The target was L-ectoine synthase from Bacteria, an enzyme that helps make the protective solute ectoine. All structures and binding effects described here were computed, taken from a structure prediction model's own scoring of the interface; nothing was measured.

Target sequence: MIVREVSEVEGTRSDASGDGWRSRRLLTRADGMGFTITDTTLRPGMEADLWYRNHLEACYCLEGEMQVEDLETGQVHRVGPGTLYALDRHDRHRVRVLAPTRLICVFAPALGGDETHDEHGGYPRAGP

The binder was a nanobody of 122 residues, and both chains were numbered sequentially from their first residue, not by an antibody scheme.

Starting design: QVQLVESGGGSVQPGGSLRLSCVVSGYIFSIYIAGWFRQVPGKGLEWVSGINTKDGITYYADSVKGRFTISQDNAKNTVYLQMNSLKPEDTAMYYCAAPPDDAVPFLHAEYWGKGTQVTVSS

The two are predicted to dock like this:
């Protein structure tokens, strides 16, 4: 059984941030669950184009408001508290943050980055 | 297996310059985005800069724009970070990183080096 408070990951390599975003990994590849869970916060005005070709991702919004655009169809979805979106076909998408937003995100298979870089030989793939 | 090896860290005075290098090796170097994070002891990782190695488009955190330049030499599988006009707040362990996919800015790195220390002090 794993029990982990978000405060335990803060200030570690499982806690990463950039302009307008912070991601804290609550479950990592080393935990052996087969998936990663992140607690991700996003600031208003943050915008990113994302495409996870080797991982399925689902995000559940706890707080805030954002838009998720499907870059294949051009359809735009509003995401607020209680809304989940899932990139079940490795969808290319654009995120635009409208209010301070907090998401719980799940990646399967698990993301690397909390283990040595040669442990399992995982590679980004070139591709469409 | 993918390996990222950083070098070029050191101690400099404020206003000085350093050039970091990151050599990427492995079965297939198909990473189209690579970049740099930094970590002050007791703090989390802060994204600094990234480059799309296919099209050469570069990205910078606001705190380093105009002072840092990321570049690549694909023949050597190497990414460079030229750091100019260094400030004491740039003191950190610098990690080369690569995302699992074509995420920009890459919120989630999959591969990391062991880091190279940069110290800026008067």

It sat on the target with its long CDR3 loop and one face of its framework. In the framework, Phe37 lay against the target's Trp21, Leu45 covered Arg13 and Ala16, and the backbones of Leu45 and Trp47 paired with the target strand around Ser17. In CDR3, Asp101 and Asp102 faced the target's Arg53, Val104 paired backbone to backbone with Asp49, and Leu107 nestled among Trp21, Met46 and Leu50. His108 reached Thr38, Tyr52, Phe107 and Leu111, while Glu110 bonded to His55 and Gly113. This was the first working design.

Candidate 1: Y32L, V104L, L107I, Y111R

With Y32L, V104L, L107I and Y111R in place, predicted binding stayed level, and the working design was kept. Position 32 in CDR1 had no lasting target contact before or after. Leu104 kept the backbone pairing with Asp49, and Ile107 held Trp21 and Met46 but let go of Leu50. At the loop's end, Arg111 gave up Tyr111's contacts with the target's Gly122 and Tyr123 for a faint touch on Gly113. The central contacts mostly survived, which probably explains the level result.

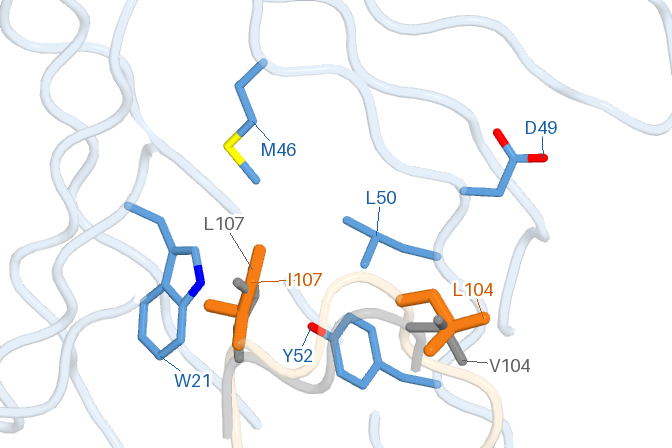
Close-up of L107I and V104L, with the old side chains in gray, the new ones in orange and target residues Trp21, Met46, Asp49, Leu50 and Tyr52 in blue. Dashes in these pictures mark polar contacts in a single prediction; the discussion ignores those that don't recur across predictions.

Candidate 2: D101R, Y111R

D101R with Y111R yielded a binder predicted to grip the target less firmly than the working design, which stayed unchanged. Asp101 had bonded to Asn54 and to the backbone of Arg53 and Asn54. Arg101 lost all of that and leaned on Leu50 and Tyr52 instead. Arg111 only grazed Glu115 and Thr116. A likely reason is charge: a positive side chain at 101 suits the neighborhood of the target's Arg53 less well than a negative one.

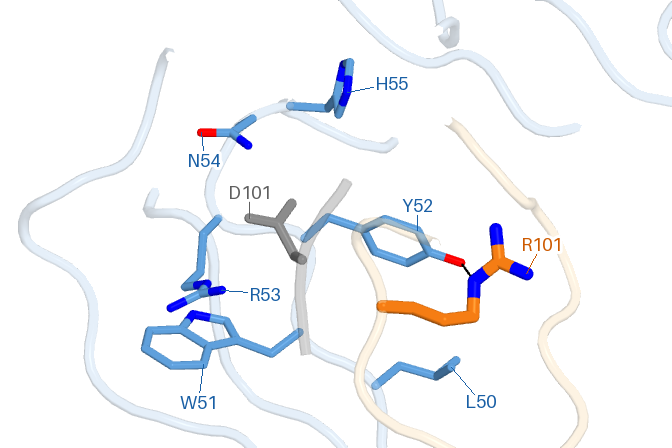
Close-up of D101R near target residues Leu50, Trp51, Tyr52, Arg53, Asn54 and His55.

Candidate 3: V104T, A109L

Once V104T and A109L were adopted, the binder was predicted to bind the target more loosely, so neither was carried forward. Thr104 lost the backbone pairing with Asp49 and merely brushed Ala48, Asp49 and Leu50. Leu109 still offered its backbone to Arg25, as Ala109 had. The salt bridge to Arg53 passed from Asp102 to Asp101, and Glu110 gained a bond to the backbone of Gly112. The broken pairing at 104 was the likeliest cost, though the two substitutions were not separated.

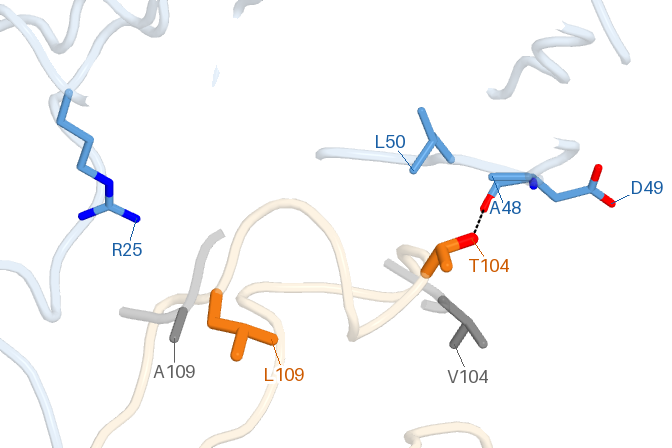
Close-up of V104T and A109L with target residues Arg25, Ala48, Asp49 and Leu50.

Candidate 4: A103S, A109N

The model predicted that A103S and A109N together would weaken the interface, and the working design stood. Ala103 had rested on Tyr52; Ser103 instead hydrogen-bonded to the backbone of Trp51. Asn109 lost the backbone bond to Arg25 and made only slight contact with Gly112. Nearby, Asp101 let go of Arg53 and the backbone of Asn54. New contacts from Tyr95 to Arg13 and from His108 to Tyr52 apparently did not make up for these losses.

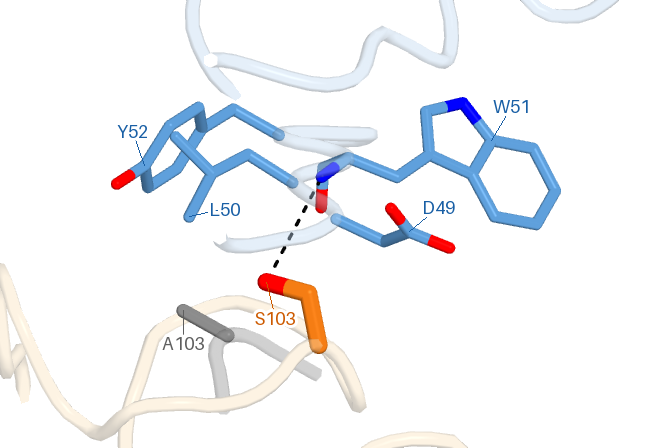
Close-up of A103S with target residues Asp49, Leu50, Trp51 and Tyr52.

Candidate 5: Y32F, P100F, D101P, L107I

Judged against the working design, Y32F, P100F, D101P and L107I conferred no predicted change in binding, and the design was left as it was. Phe32 made no lasting contact, like Tyr32. Phe100 lost Pro100's contact with Tyr52, and Pro101 lost every contact Asp101 had made with Arg53 and Asn54. Ile107 again kept Trp21 and Met46 without Leu50. Ala103 drifted off Tyr52, while His108 gained a hydrogen bond to it. The contacts do not explain how so much could be lost at no predicted cost.

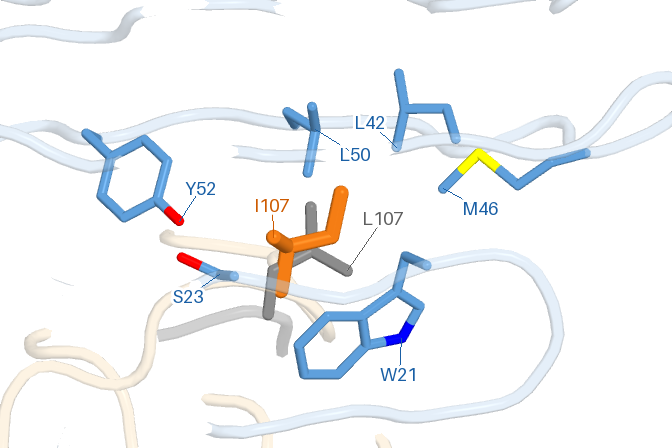
Close-up of L107I with target residues Trp21, Ser23, Leu42, Met46, Leu50 and Tyr52.

Candidate 6: Y32L, P99I, H108Y, Y111L

The Y32L, P99I, H108Y and Y111L variant behaved as a binder predicted to be equivalent to the working design, and was not adopted. Tyr108 kept Tyr52 and Leu111 but lost His108's contacts with Thr38 and Phe107. Leu111 of the binder still met the target's Tyr123, though no longer Gly122. Leu32 grazed Arg53, and Ile99 touched nothing lasting. Tyrosine, another aromatic residue, probably filled enough of histidine's role.

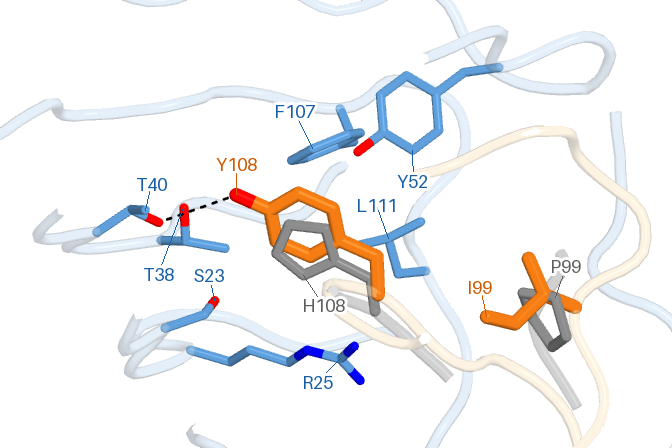
Close-up of H108Y and P99I with target residues Ser23, Arg25, Thr38, Thr40, Tyr52, Phe107 and Leu111.

Candidate 7: D102Y, V104I

With D102Y and V104I in place, predicted binding rose, and both were carried into the working design. Asp102 had formed a salt bridge with Arg53. Tyr102 lay against Asp49 instead and paired its backbone with Trp51, while Asp101 took over the salt bridge. Ile104 kept the backbone pairing with Asp49. Pro105 settled on Met46, and Glu110 bonded to the backbone of Gly112. The added strand pairing at 102 may have helped, but the two substitutions came together and neither can be credited alone.

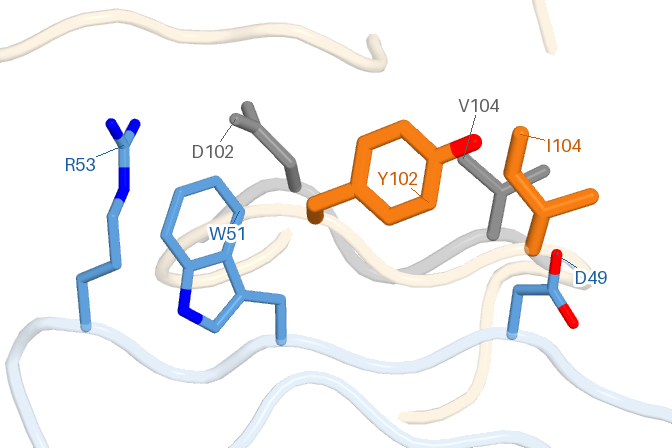
Close-up of D102Y and V104I with target residues Asp49, Trp51 and Arg53.

Candidate 8: T53V, L107I

T53V with L107I yielded a binder predicted to grip the target just as firmly as the working design, which therefore did not change. Position 53, in CDR2, had no lasting target contact with either residue. Ile107 kept Trp21 and Met46 and lost Leu50, as before. Swapping one greasy side chain for another of the same size was probably a mild change for this apolar patch.

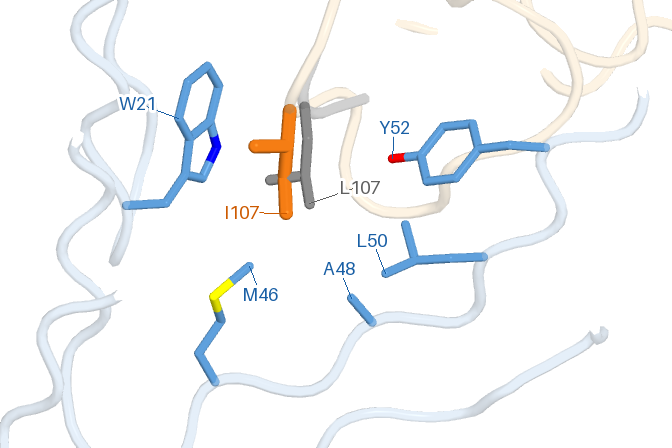
Close-up of L107I with target residues Trp21, Met46, Ala48, Leu50 and Tyr52.

Candidate 9: F29L, S30D, Y102L, P105S

Once F29L, S30D, Y102L and P105S were adopted, the binder was predicted to bind more loosely, and all four were dropped. Asp30 gained a salt bridge with Arg53, where Ser30 had made only slight contact. Leu102, however, lost Asp49 and the backbone pairing with Trp51, resting on Trp51 and Arg92 instead. Ser105 traded Met46 and Ala48 for a hydrogen bond to Trp21. The lost contacts at 102 and 105 plausibly outweighed the new salt bridge; position 29 made no lasting contact either way.

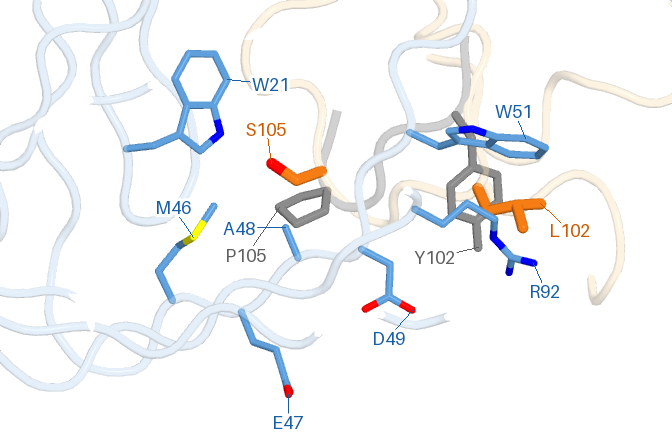
Close-up of P105S and Y102L with target residues Trp21, Met46, Glu47, Ala48, Asp49, Trp51 and Arg92.

Candidate 10: D101A, E110Y

The model predicted that D101A and E110Y would weaken the interface severely, and the working design was retained. Asp101 had held Arg53 through a salt bridge and a bond to its backbone. Glu110 had formed a salt bridge with Arg29, bonded to His55 and to Gly112's backbone, and paired with Gly113. The variant could not be placed on the target with confidence, so its new contacts are unknown. Removing two negative charges that faced arginines is a probable cause, with the share of each unresolved.

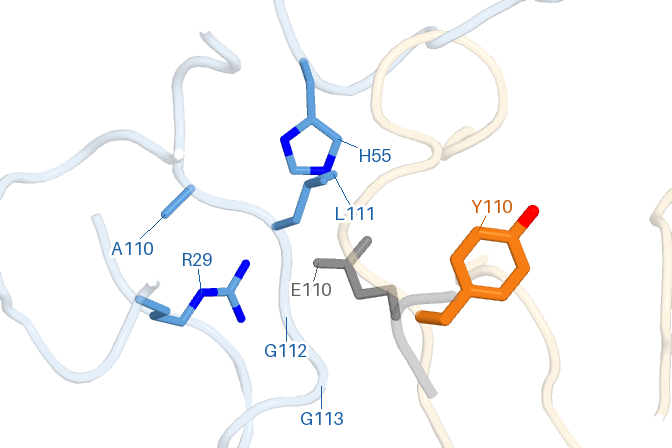
Close-up of E110Y, the variant laid onto the earlier design's pose, with target residues Arg29, His55, Ala110, Leu111, Gly112 and Gly113.

Candidate 11: F106S, L107Y

Judged against the working design, F106S with L107Y conferred greatly diminished predicted binding, and neither was kept. Yet Ser106 touched Trp21 as lightly as Phe106 had, and Tyr107 still met Trp21, Met46 and Leu50. The only listed loss was Glu110's bond to the backbone of Gly112. These contacts do not account for so large a fall.

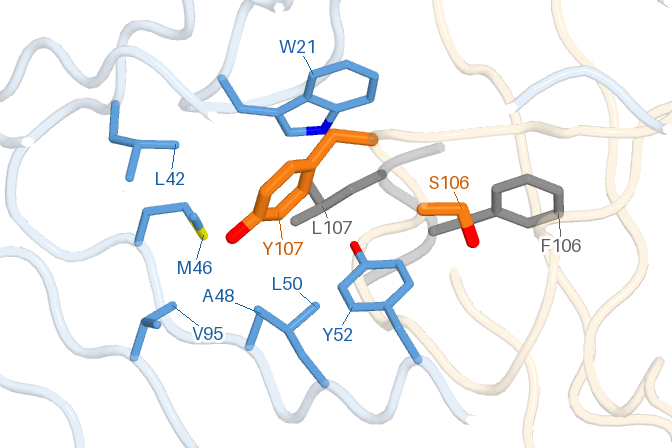
Close-up of L107Y and F106S with target residues Trp21, Leu42, Met46, Ala48, Leu50, Tyr52 and Val95.

Candidate 12: I104Y, L107E

The I104Y and L107E variant behaved as a badly compromised binder by prediction, and the working design stayed put. Tyr104 lost the backbone pairing with Asp49 and only skimmed Ala48 and Leu50. Glu107 kept Trp21 but lost Met46 and Leu50. Pro100 came away from Tyr52 and His55, and Ala109's backbone bond to Arg25 disappeared. A charged side chain in the apolar pocket at 107 probably contributed, alongside the broken pairing at 104.

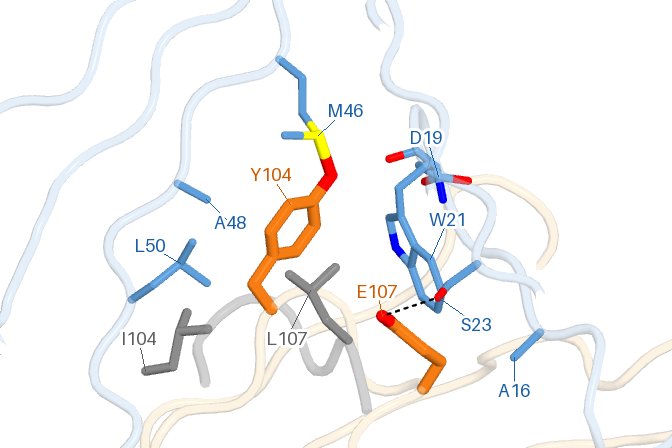
Close-up of L107E and I104Y, the old binder laid onto the new pose, with target residues Ala16, Asp19, Trp21, Ser23, Met46, Ala48 and Leu50.

Candidate 13: I104M, A109G

With I104M and A109G in place, predicted binding fell, and the substitutions were set aside. Met104 still paired its backbone with Asp49, and Gly109 still bonded to Arg25 through its own. Both key contacts survived, so they do not explain the decline.

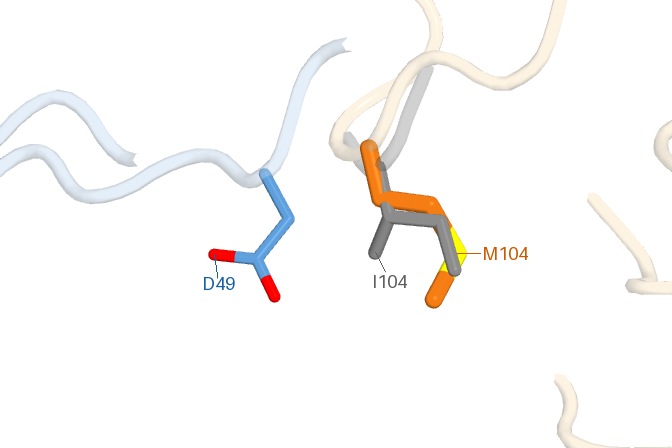
Close-up of I104M with target residue Asp49.

Candidate 14: I57K, P99S, L107I, A109M

I57K, P99S, L107I and A109M together yielded a binder predicted to grip the target more firmly than the working design, and all four were carried forward. Lys57 and Ser99 made no lasting contact, as with the residues they replaced. Ile107 kept only Trp21, and Met109 preserved the backbone bond to Arg25. Elsewhere Asp101 regained its bonds to Asn54, and Pro105's backbone bonded to Trp21, while Pro100 left Tyr52 and His55. L107I had been neutral in earlier company, so the gain probably owed something to the other changes, but none was isolated.

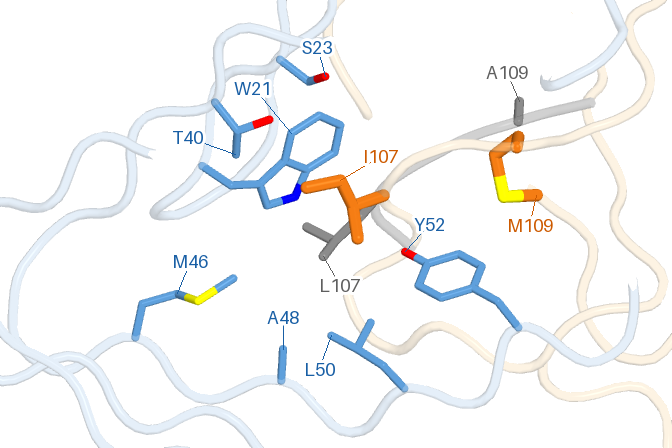
Close-up of L107I and A109M with target residues Trp21, Ser23, Thr40, Met46, Ala48, Leu50 and Tyr52.

Candidate 15: P100K, I107Q

Once P100K and I107Q were adopted, the binder was predicted to bind more loosely, and the working design was kept. Lys100 lost Pro100's backbone bond to Arg53 and lay against Tyr123 instead. Gln107 still touched Trp21, but His108 lost its hydrogen bonds to Ser23 and Tyr52, and Tyr95 left Arg13. Polar glutamine probably suited the apolar surface of Trp21 less well than isoleucine.

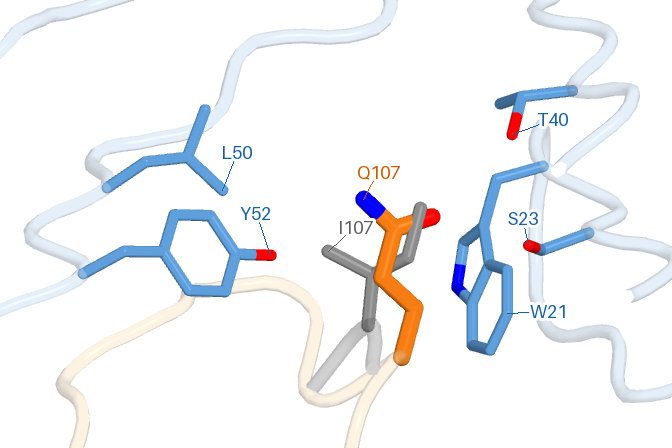
Close-up of I107Q with target residues Trp21, Ser23, Thr40, Leu50 and Tyr52.

The final design

The best design was therefore the one reached with candidate 14, carrying I57K, P99S, D102Y, V104I, L107I and A109M. It was predicted to bind far better than the starting design, with its interface modelled confidently.

Final design: QVQLVESGGGSVQPGGSLRLSCVVSGYIFSIYIAGWFRQVPGKGLEWVSGINTKDGKTYYADSVKGRFTISQDNAKNTVYLQMNSLKPEDTAMYYCAASPDYAIPFIHMEYWGKGTQVTVSS

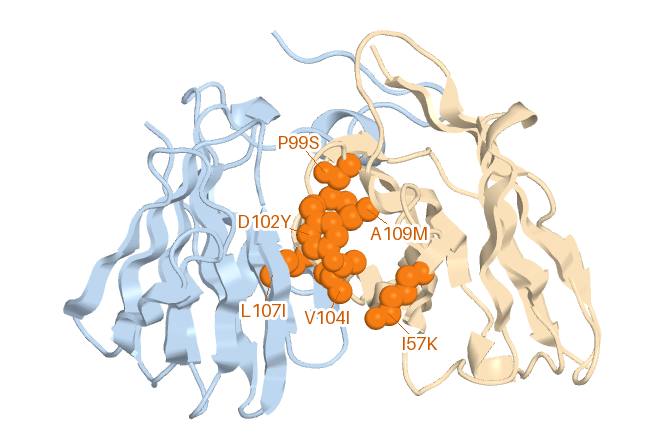
The whole final complex, with the target in pale blue, the binder in pale orange and the side chains that differ from the start as orange spheres.

What this target wants from a binder

The predictions favored a CDR3 that lined up with the target strand from Ala48 to Trp51. Position 104 was central: isoleucine belonged to an improved candidate and leucine to a neutral one, while threonine, tyrosine and methionine all appeared in weaker ones. Tyrosine at 102 came with a gain, and leucine there with a loss.

Position 107 faced Trp21 and favored a modest apolar side chain. Leucine and isoleucine served about equally, whereas candidates with glutamine, glutamate or tyrosine fared worse. Proline at 105, beside Met46 and Ala48, looked preferable to serine.

Around the target's arginines, the predictions favored acidic residues. Glu110 faced Arg29 and His55, and the one candidate that replaced it fell sharply, though D101A came with it. Asp101 suited Arg53, and arginine there accompanied a loss; still, proline was tolerated once, so this contact may not be essential. At 109, methionine came with a gain, while leucine, asparagine and glycine came with losses, always in company.

Positions 32, 53 and 111 appeared forgiving. The framework contacts of Phe37, Leu45, Trp47 and Trp112 were never varied, so their importance remains untested. Above all, the predictions advised against putting charge or extra polarity into the patch around Trp21, and against disturbing the backbone pairing with Asp49.